Nanobody design against a FERM domain-containing protein

The target was a FERM domain-containing protein from Protostomia, possibly a single domain of it: FYLQIKRNIYFNKVHCPLNTQCLLASYTVQSELGDFNPIEHQPGYLNNMQLIPEQNEDTERRISELHKLHRGLLPANAELNYLEHAKRLDFYGIDLHKAT

The starting nanobody, numbered sequentially along the chain, was: QVQLVESGGGPVEAGGSLRLSCAASGRITNNYAFAWFRQAPGKEREFLSVLIWGNGATSIADSVKGRFTMSRDPAKITVYLQMNGLKPEDTAVYYCAAAPTIFLDLLLDGSDDNDWGQGTQVTVSS

Backbone model:
């Protein structure tokens, strides 16, 4: 279920706003890299991660600012937060499909 | 639902400083976030900063980074916006907003569904 939601969001199967995409990506970053560390996570540290479909310097900056907010969040909790936010998108995505 | 009351606005000379307060009441938990916005006449509401209540982490908008900082006092259930080096273009009504962190994206977007304060006027003279 978790992996299926991530695939649907990444391959643009669920429409979601840019801030929502960046927030979800920031939980992935927190889970994979741990807390933001300014020594290790210099500008450009997200270049090699495919986090969102339209990834550029601006969106990576947004993701990085959100990553900083997750200080202390353990990998399992970051994944739970991703899932809790994604549940809202699943419900919201159903409504958007009706409108389209 | 939380109730938010801003204070600390007023007139200030360019280059001056102000500290805004946002006193919160209601059910505040570690899974809440607080944000500051501002709206100048004829302009859209602008995001300034966000704070995660549980860990105290903050993020500041690029437009005011280096001049504005956000902080909290857990004992008073209050968040602050410290504004330094104020310029005439900082003149606006400043709003405090709150939401559970599960809705952090809606908080950052300034959704009407967030809990909002009434606002406090800041006027920066040249």
């Amino acid at each position: 279920f978790y992996l299926q939601i991530k695939r649907n969001i990444y391959f643009n199967k669920v429409h979601c706003p840019l801030n929502t995409q960046c927030l979800l990506a920031s939980y992935t970053v927190q889970s994979e890299l741990g807390d933001f560390n300014p020594i290790e996570h210099q500008p450009g540290y997200l270049n090699n991660m495919q986090l969102i479909p339209e990834q550029n310097e601006d969106t990576e900056r947004r993701i990085s600012e959100l990553h900083k907010l997750h200080r202390g969040l353990l990998p399992a909790n970051a994944e739970l937060n991703y899932l809790e936010h994604a549940k809202r998108l699943d419900f919201y995505g159903i409504d958007l499909h009706k409108a389209t | 639902q939380v109730q938010l009351v801003e204070s600390g606005g007023g007139p200030v000379e360019a280059g001056g400083s102000l500290r805004l307060s946002c006193a919160a009441s209601g059910r505040i938990t570690n899974n809440y976030a607080f944000a500051w916005f501002r709206q100048a006449p004829g302009k859209e509401r602008e995001f300034l900063s966000v704070l995660i209540w549980g860990n105290g982490a903050t993020s500041i908008a690029d437009s005011v980074k280096g001049r504005f900082t956000m902080s909290r006092d857990p004992a008073k259930i209050t968040v602050y916006l410290q504004m330094n080096g104020l310029k005439p273009e900082d003149t606006a009504v400043y709003y405090c907003a709150a939401a559970p962190t599960i809705f952090l994206d809606l908080l950052l977007d300034g959704s009407d569904d967030n809990d909002w304060g009434q606002g406090t006027q800041v006027t920066v003279s040249s």

All structures and outcomes here were computed, so every statement about binding is a prediction and not a measurement.

Trial 1. The first change was S59W in CDR2, where the serine hydrogen-bonded to the target's E65 and lay against its L69. The variant ranked better and became the parent. The tryptophan gave up that hydrogen bond but spread over target residues R62, E65, L66 and L69, along one face of a helix. Its broad ring probably buried the leucines and the aliphatic parts of the charged side chains more fully than serine could. In CDR3, the hydrogen bond to the target's H85 passed from the T101 backbone to D105.

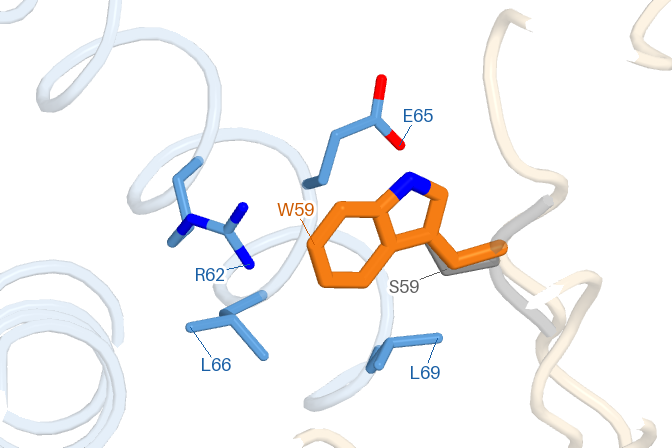
S59W beside target residues R62, E65, L66 and L69, with the old side chain in gray, the new one in orange and the target in blue. Here and below, any dashes link polar atoms that lie close in one sampled model; only those that persist from model to model count as bonds in the text.

Trial 2. N55S shortened a CDR2 asparagine that hydrogen-bonded to the backbone of target L69 and R71, while its own backbone also bonded to R71. This was predicted to diminish binding. The serine kept no stable contact, and was probably too short to reach the backbone groups where the target helix gives way to a loop.

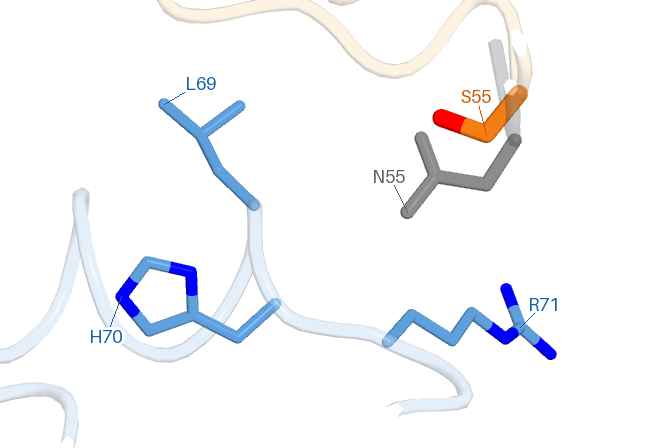
N55S with target residues L69, H70 and R71.

Trial 3. N55Y and W59T were made together, replacing both the asparagine bonded to the target backbone and the tryptophan covering the target helix from R62 to L69. The pair ranked far worse. No reliable pose emerged, so there were no new contacts to read. Losing two CDR2 anchors at once was a plausible cause, but their shares could not be separated.

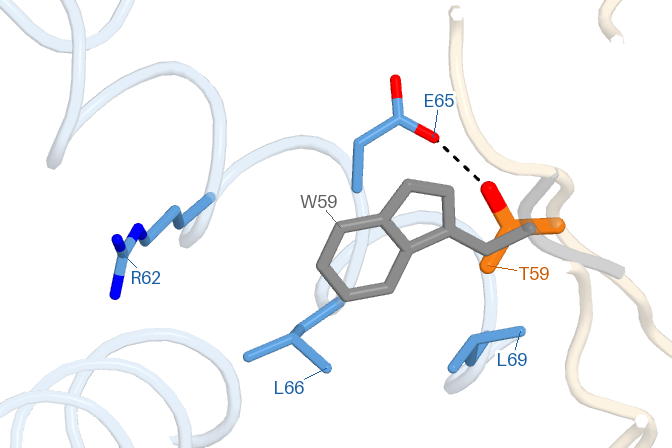
W59T with target residues R62, E65, L66 and L69.

Trial 4. A57S added a hydroxyl to a CDR2 alanine resting against the target's L69. The ranking was essentially unchanged, and the parent was retained. Serine touched L69 as alanine had, and the hydroxyl found no steady hydrogen-bond partner on the target.

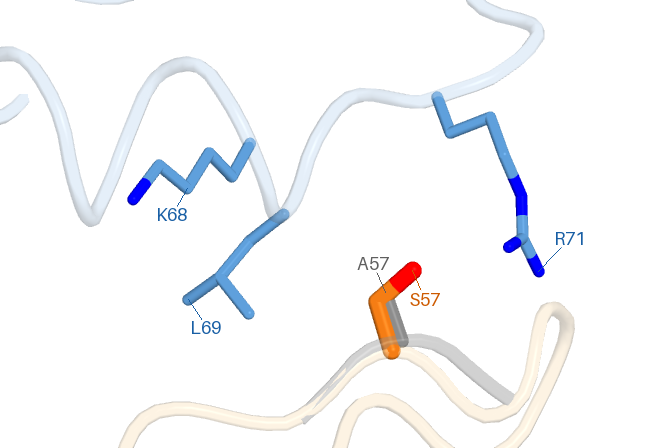
A57S with target residues K68, L69 and R71.

Trial 5. In CDR3, L104V trimmed a leucine that sat against the target's L23. The predicted result was greatly diminished binding. The complex could not be modelled with confidence. Valine is also hydrophobic, but it is shorter and branches next to the backbone, so the site probably depended on leucine's particular reach and shape.

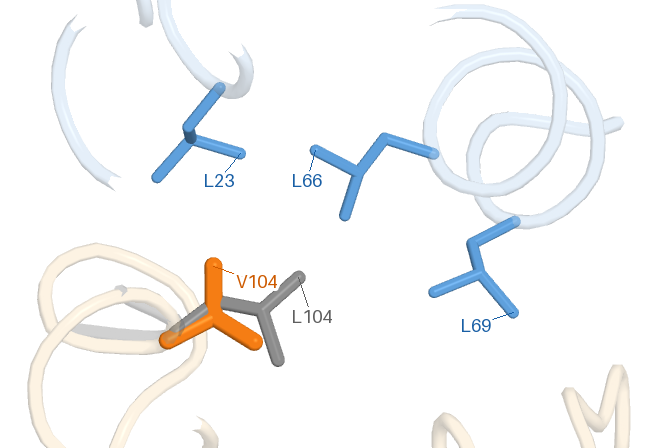
L104V laid onto the parent's pose, with target residues L23, L66 and L69.

Trial 6. Y32T replaced a CDR1 tyrosine with no lasting target contact, and I102L altered a CDR3 isoleucine that leaned on the target's E84. Together they ranked better, and both were carried forward. T32 likewise stayed off the target, while L102 lay against E84 and H85 and made a backbone hydrogen bond to H85. Moving the side-chain branch outward may have seated CDR3 better on this helix, but an indirect effect of T32 was also possible, and neither change was tested alone.

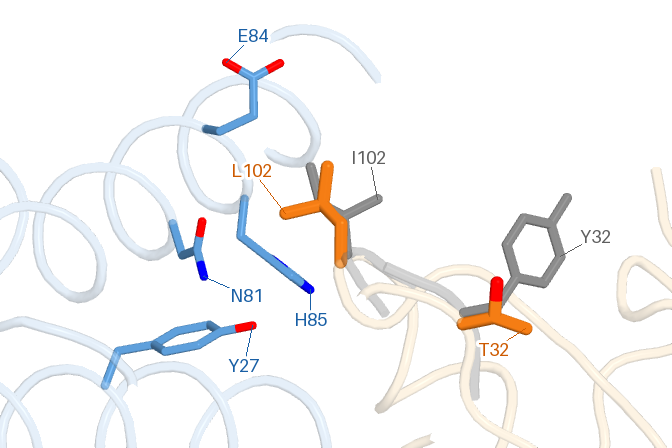
I102L and Y32T, with target residues Y27, N81, E84 and H85.

Trial 7. A57R put a long, positive side chain in place of the alanine beside the target's L69. The variant ranked about level with the parent and was not kept. The arginine touched both L69 and the target's R71, but this brought like charges close, and the backbone hydrogen bond from binder N55 to R71 disappeared. The added contact and those costs may have cancelled out.

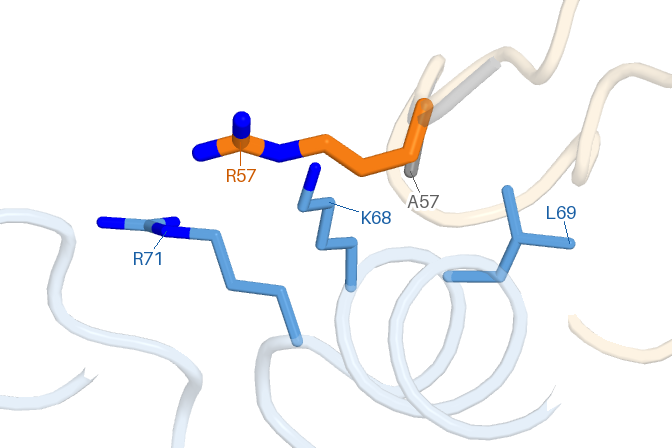
A57R with target residues K68, L69 and R71.

Trial 8. D109Y replaced a CDR3 aspartate that touched and hydrogen-bonded to the target's N19. It ranked far worse. The tyrosine still reached the target, lying against P17 and N19 and bonding to the N19 backbone, so the contacts alone did not explain the size of the drop. A small carboxylate may have suited this polar spot near the start of a helix better than a bulky ring.

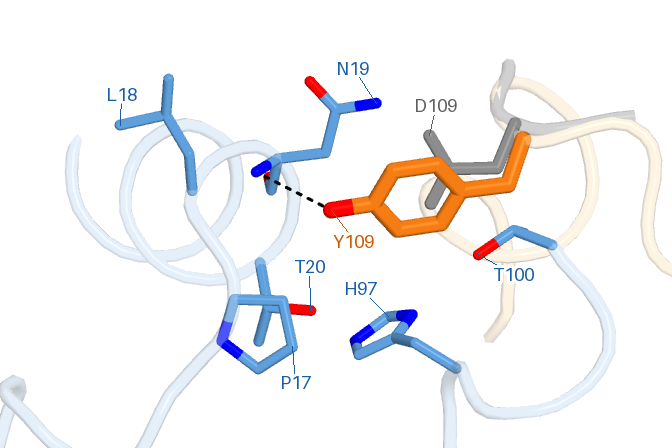
D109Y with target residues including P17, L18, N19 and T20.

Trial 9. L108F enlarged a CDR3 leucine that only grazed the target's N19 and L66. The change was predicted to diminish binding sharply. The phenylalanine settled against target L66 and L69, and the binder gained contacts from V50 to L69, from F103 to H85 and from the T101 backbone to Y27. However, W59 lost its contact with the target's R62. The ring may have crowded the patch that the tryptophan already occupied, so that the extra contacts reflected a shifted fit.

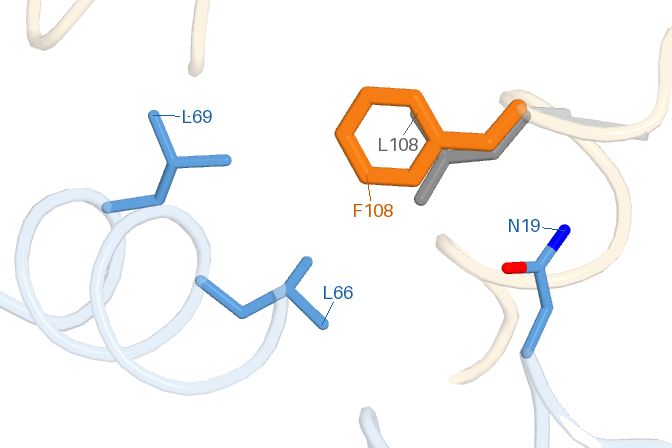
L108F with target residues N19, L66 and L69.

Trial 10. L106R gave a positive charge to a CDR3 position whose leucine just brushed the target's R88. This was predicted to boost binding, and the variant became the parent. The arginine made no persistent target contact, so the gain had no direct explanation at the interface. A polar residue may have been more comfortable at a possibly exposed position, or may have favored a useful loop conformation.

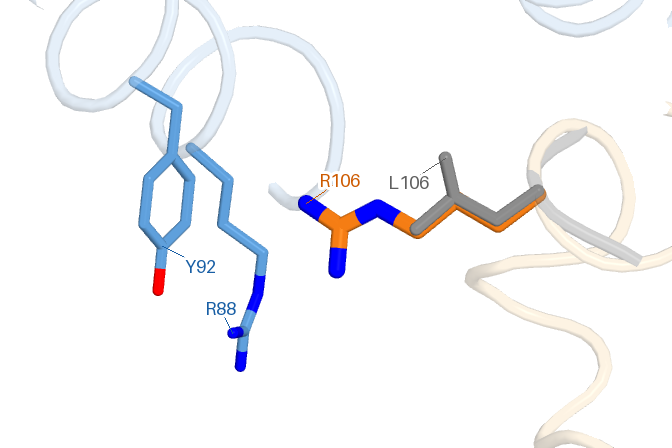
L106R with target residues R88 and Y92.

Trial 11. W59S restored the original serine in place of the tryptophan covering target R62, E65, L66 and L69. The reversion ranked worse. Serine recovered the hydrogen bond to E65, and binder V50 met L69, but the broad coverage of the helix was gone. CDR3 also lost contacts from L102 to the target's N81, from D105 to H85 and from L108 to N19. As in trial 1, burying this surface seemed to be worth more than the hydrogen bond.

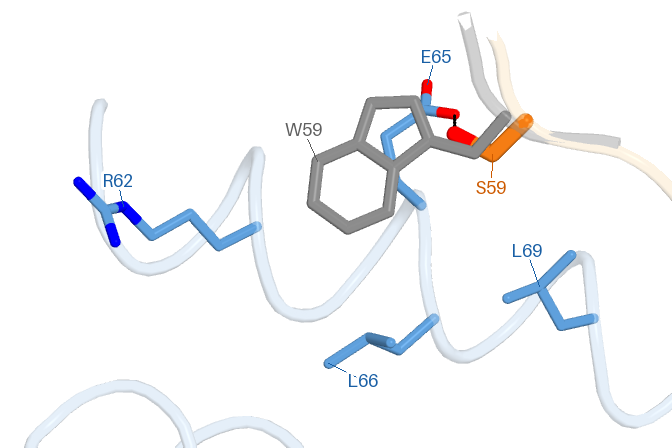
W59S with target residues R62, E65, L66 and L69.

Trial 12. L108H exchanged the leucine, which in this parent rested against the target's N19, for histidine. The variant ranked far below the parent, and no dependable pose was obtained. Since phenylalanine had also fared badly, the position probably suited a flexible aliphatic side chain better than a flat ring, whether polar or not.

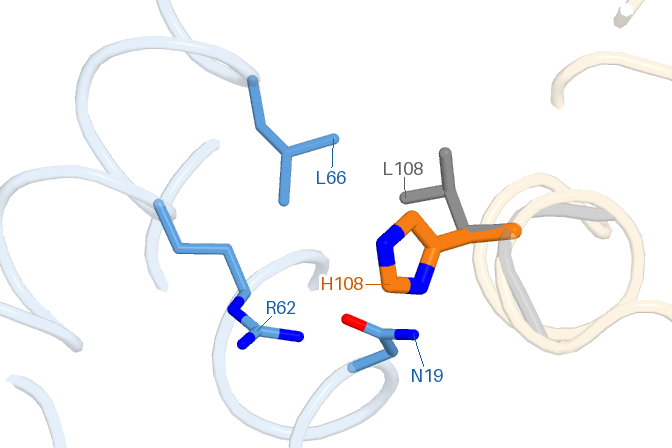
L108H laid onto the parent's pose, with target residues N19, R62 and L66.

Trial 13. W59S was combined with L102T, removing the tryptophan from the target's R62 to L69 stretch and the leucine from its place against target N81 and E84. Predicted binding was greatly diminished. S59 bonded to E65 and touched L69, as did binder V50, while T102 made backbone hydrogen bonds to H85 and R88 but lost the leucine's packing. Binder D105 and L108 let go of N19, and D105 lost its bond to H85. W59S alone had cost less in the same parent, so L102T probably added to the damage, with backbone bonds a poor substitute for a larger nonpolar side chain.

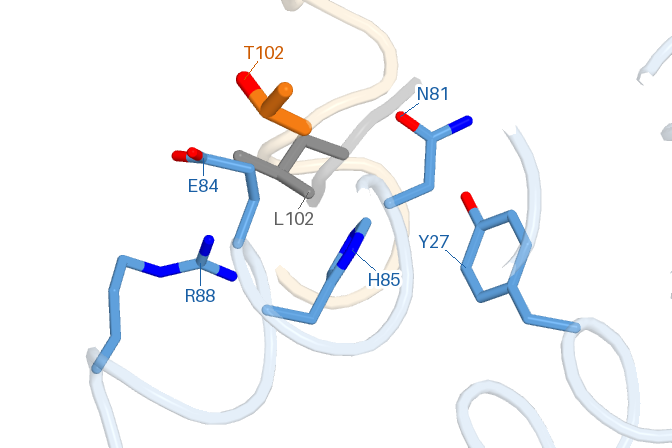
L102T with target residues Y27, N81, E84, H85 and R88.

Trial 14. D105Q lengthened and neutralized a CDR3 aspartate that nestled among target N19, T20, L23 and H85 and hydrogen-bonded to T20 and H85. It ranked worse. Glutamine kept only the L23 contact, and binder L108 and D109 both came away from N19. New contacts from V50 to the target's L69 and from the L104 backbone to H85 did not compensate. The short carboxylate apparently linked two target helices while holding the following part of the loop in place.

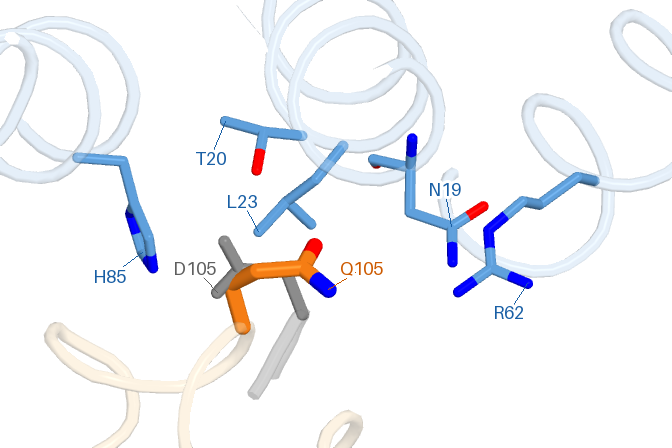
D105Q with target residues N19, T20, L23, R62 and H85.

Trial 15. T101Y placed an aromatic ring at a CDR3 position where threonine made only glancing contact with the target's Y27. Predicted binding was about the same, so the parent stood. The tyrosine lay against target Y27 and H70 and hydrogen-bonded to H70. There was evidently room for it, but the contacts did not show why it brought no gain.

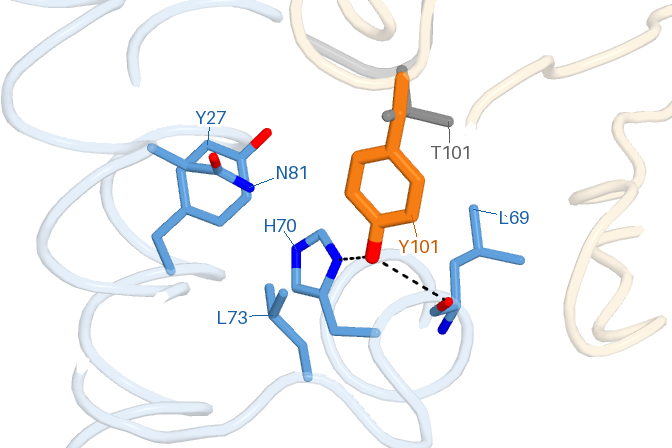
T101Y with target residues including Y27, H70 and N81.

Trial 16. L102P and L104H replaced the CDR3 leucines that met the target at N81 and E84 and at L23, respectively. This combination ranked far worse and yielded no trustworthy pose. Proline could have distorted the loop, and histidine would have put a polar ring against a hydrophobic residue. Either or both might have been responsible.

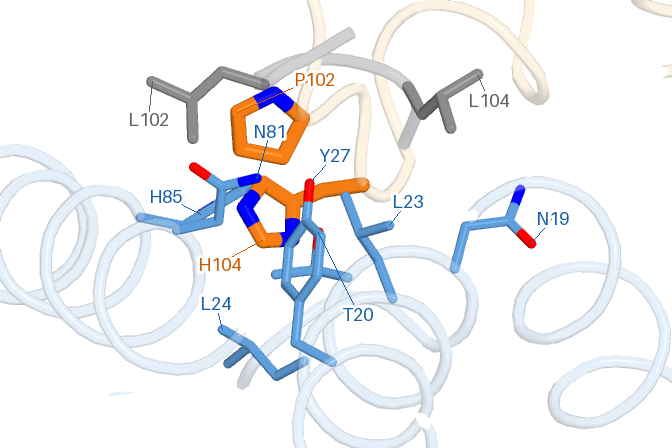
L102P and L104H laid onto the parent's pose, with target residues including L23, Y27, N81 and H85.

Trial 17. L104F substituted a larger hydrophobic side chain for the leucine against the target's L23. It was predicted to diminish binding severely. The phenylalanine reached both L23 and L69, the backbone at binder positions 102, 104 and 105 gained hydrogen bonds to R88 or H85, and framework D62 formed a salt bridge with the target's R61. Against that, framework K65 lost its salt bridge to the target's E65, and D105 lost its contact with N19 and its bond to T20. The ring probably forced the nanobody to sit differently. With valine also faring badly, the site appeared to select for shape as well as hydrophobicity.

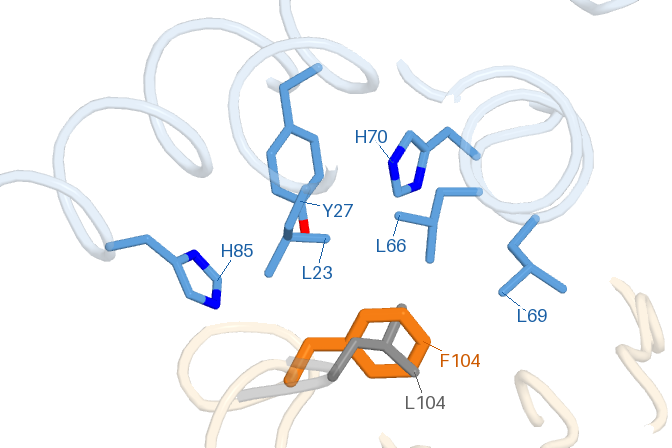
L104F with target residues including L23, L66, L69 and H85.

The best design was the parent established in trial 10, carrying Y32T, S59W, I102L and L106R. It ranked far better than the starting nanobody, and its interface was predicted with confidence.

Its sequence was: QVQLVESGGGPVEAGGSLRLSCAASGRITNNTAFAWFRQAPGKEREFLSVLIWGNGATWIADSVKGRFTMSRDPAKITVYLQMNGLKPEDTAVYYCAAAPTLFLDRLLDGSDDNDWGQGTQVTVSS

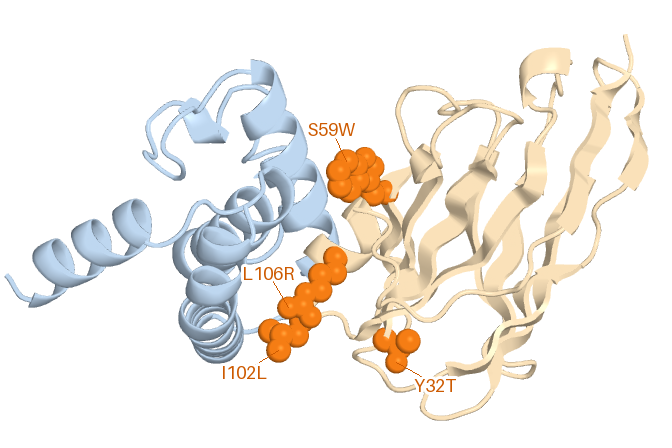
The final complex, with the target in pale blue, the binder in pale orange and the side chains that differ from the start as orange spheres.

The predictions favored a binder that covered the target's R62 to L69 helix face with a large aromatic side chain, W59. Around it, binder I52 and A57 rested on L69, N55 bonded to the target backbone at L69 and R71, and framework K65 paired with the target's E65. In CDR3, they favored leucine at 104 against the target's L23, at 108 beside N19 and, less certainly, at 102 against N81 and E84, with F103 lying on R88. Short acidic side chains suited the polar sites, D105 bonding to target T20 and H85, and D109 to N19.

Binder positions 57 and 101 tolerated the changes tried without gaining from them, and arginine was favored over leucine at 106 despite making no steady contact. The predictions argued against serine at 55 or 59, glutamine at 105, valine at 104, and rings at 104, 108 or 109, even where a ring added contacts.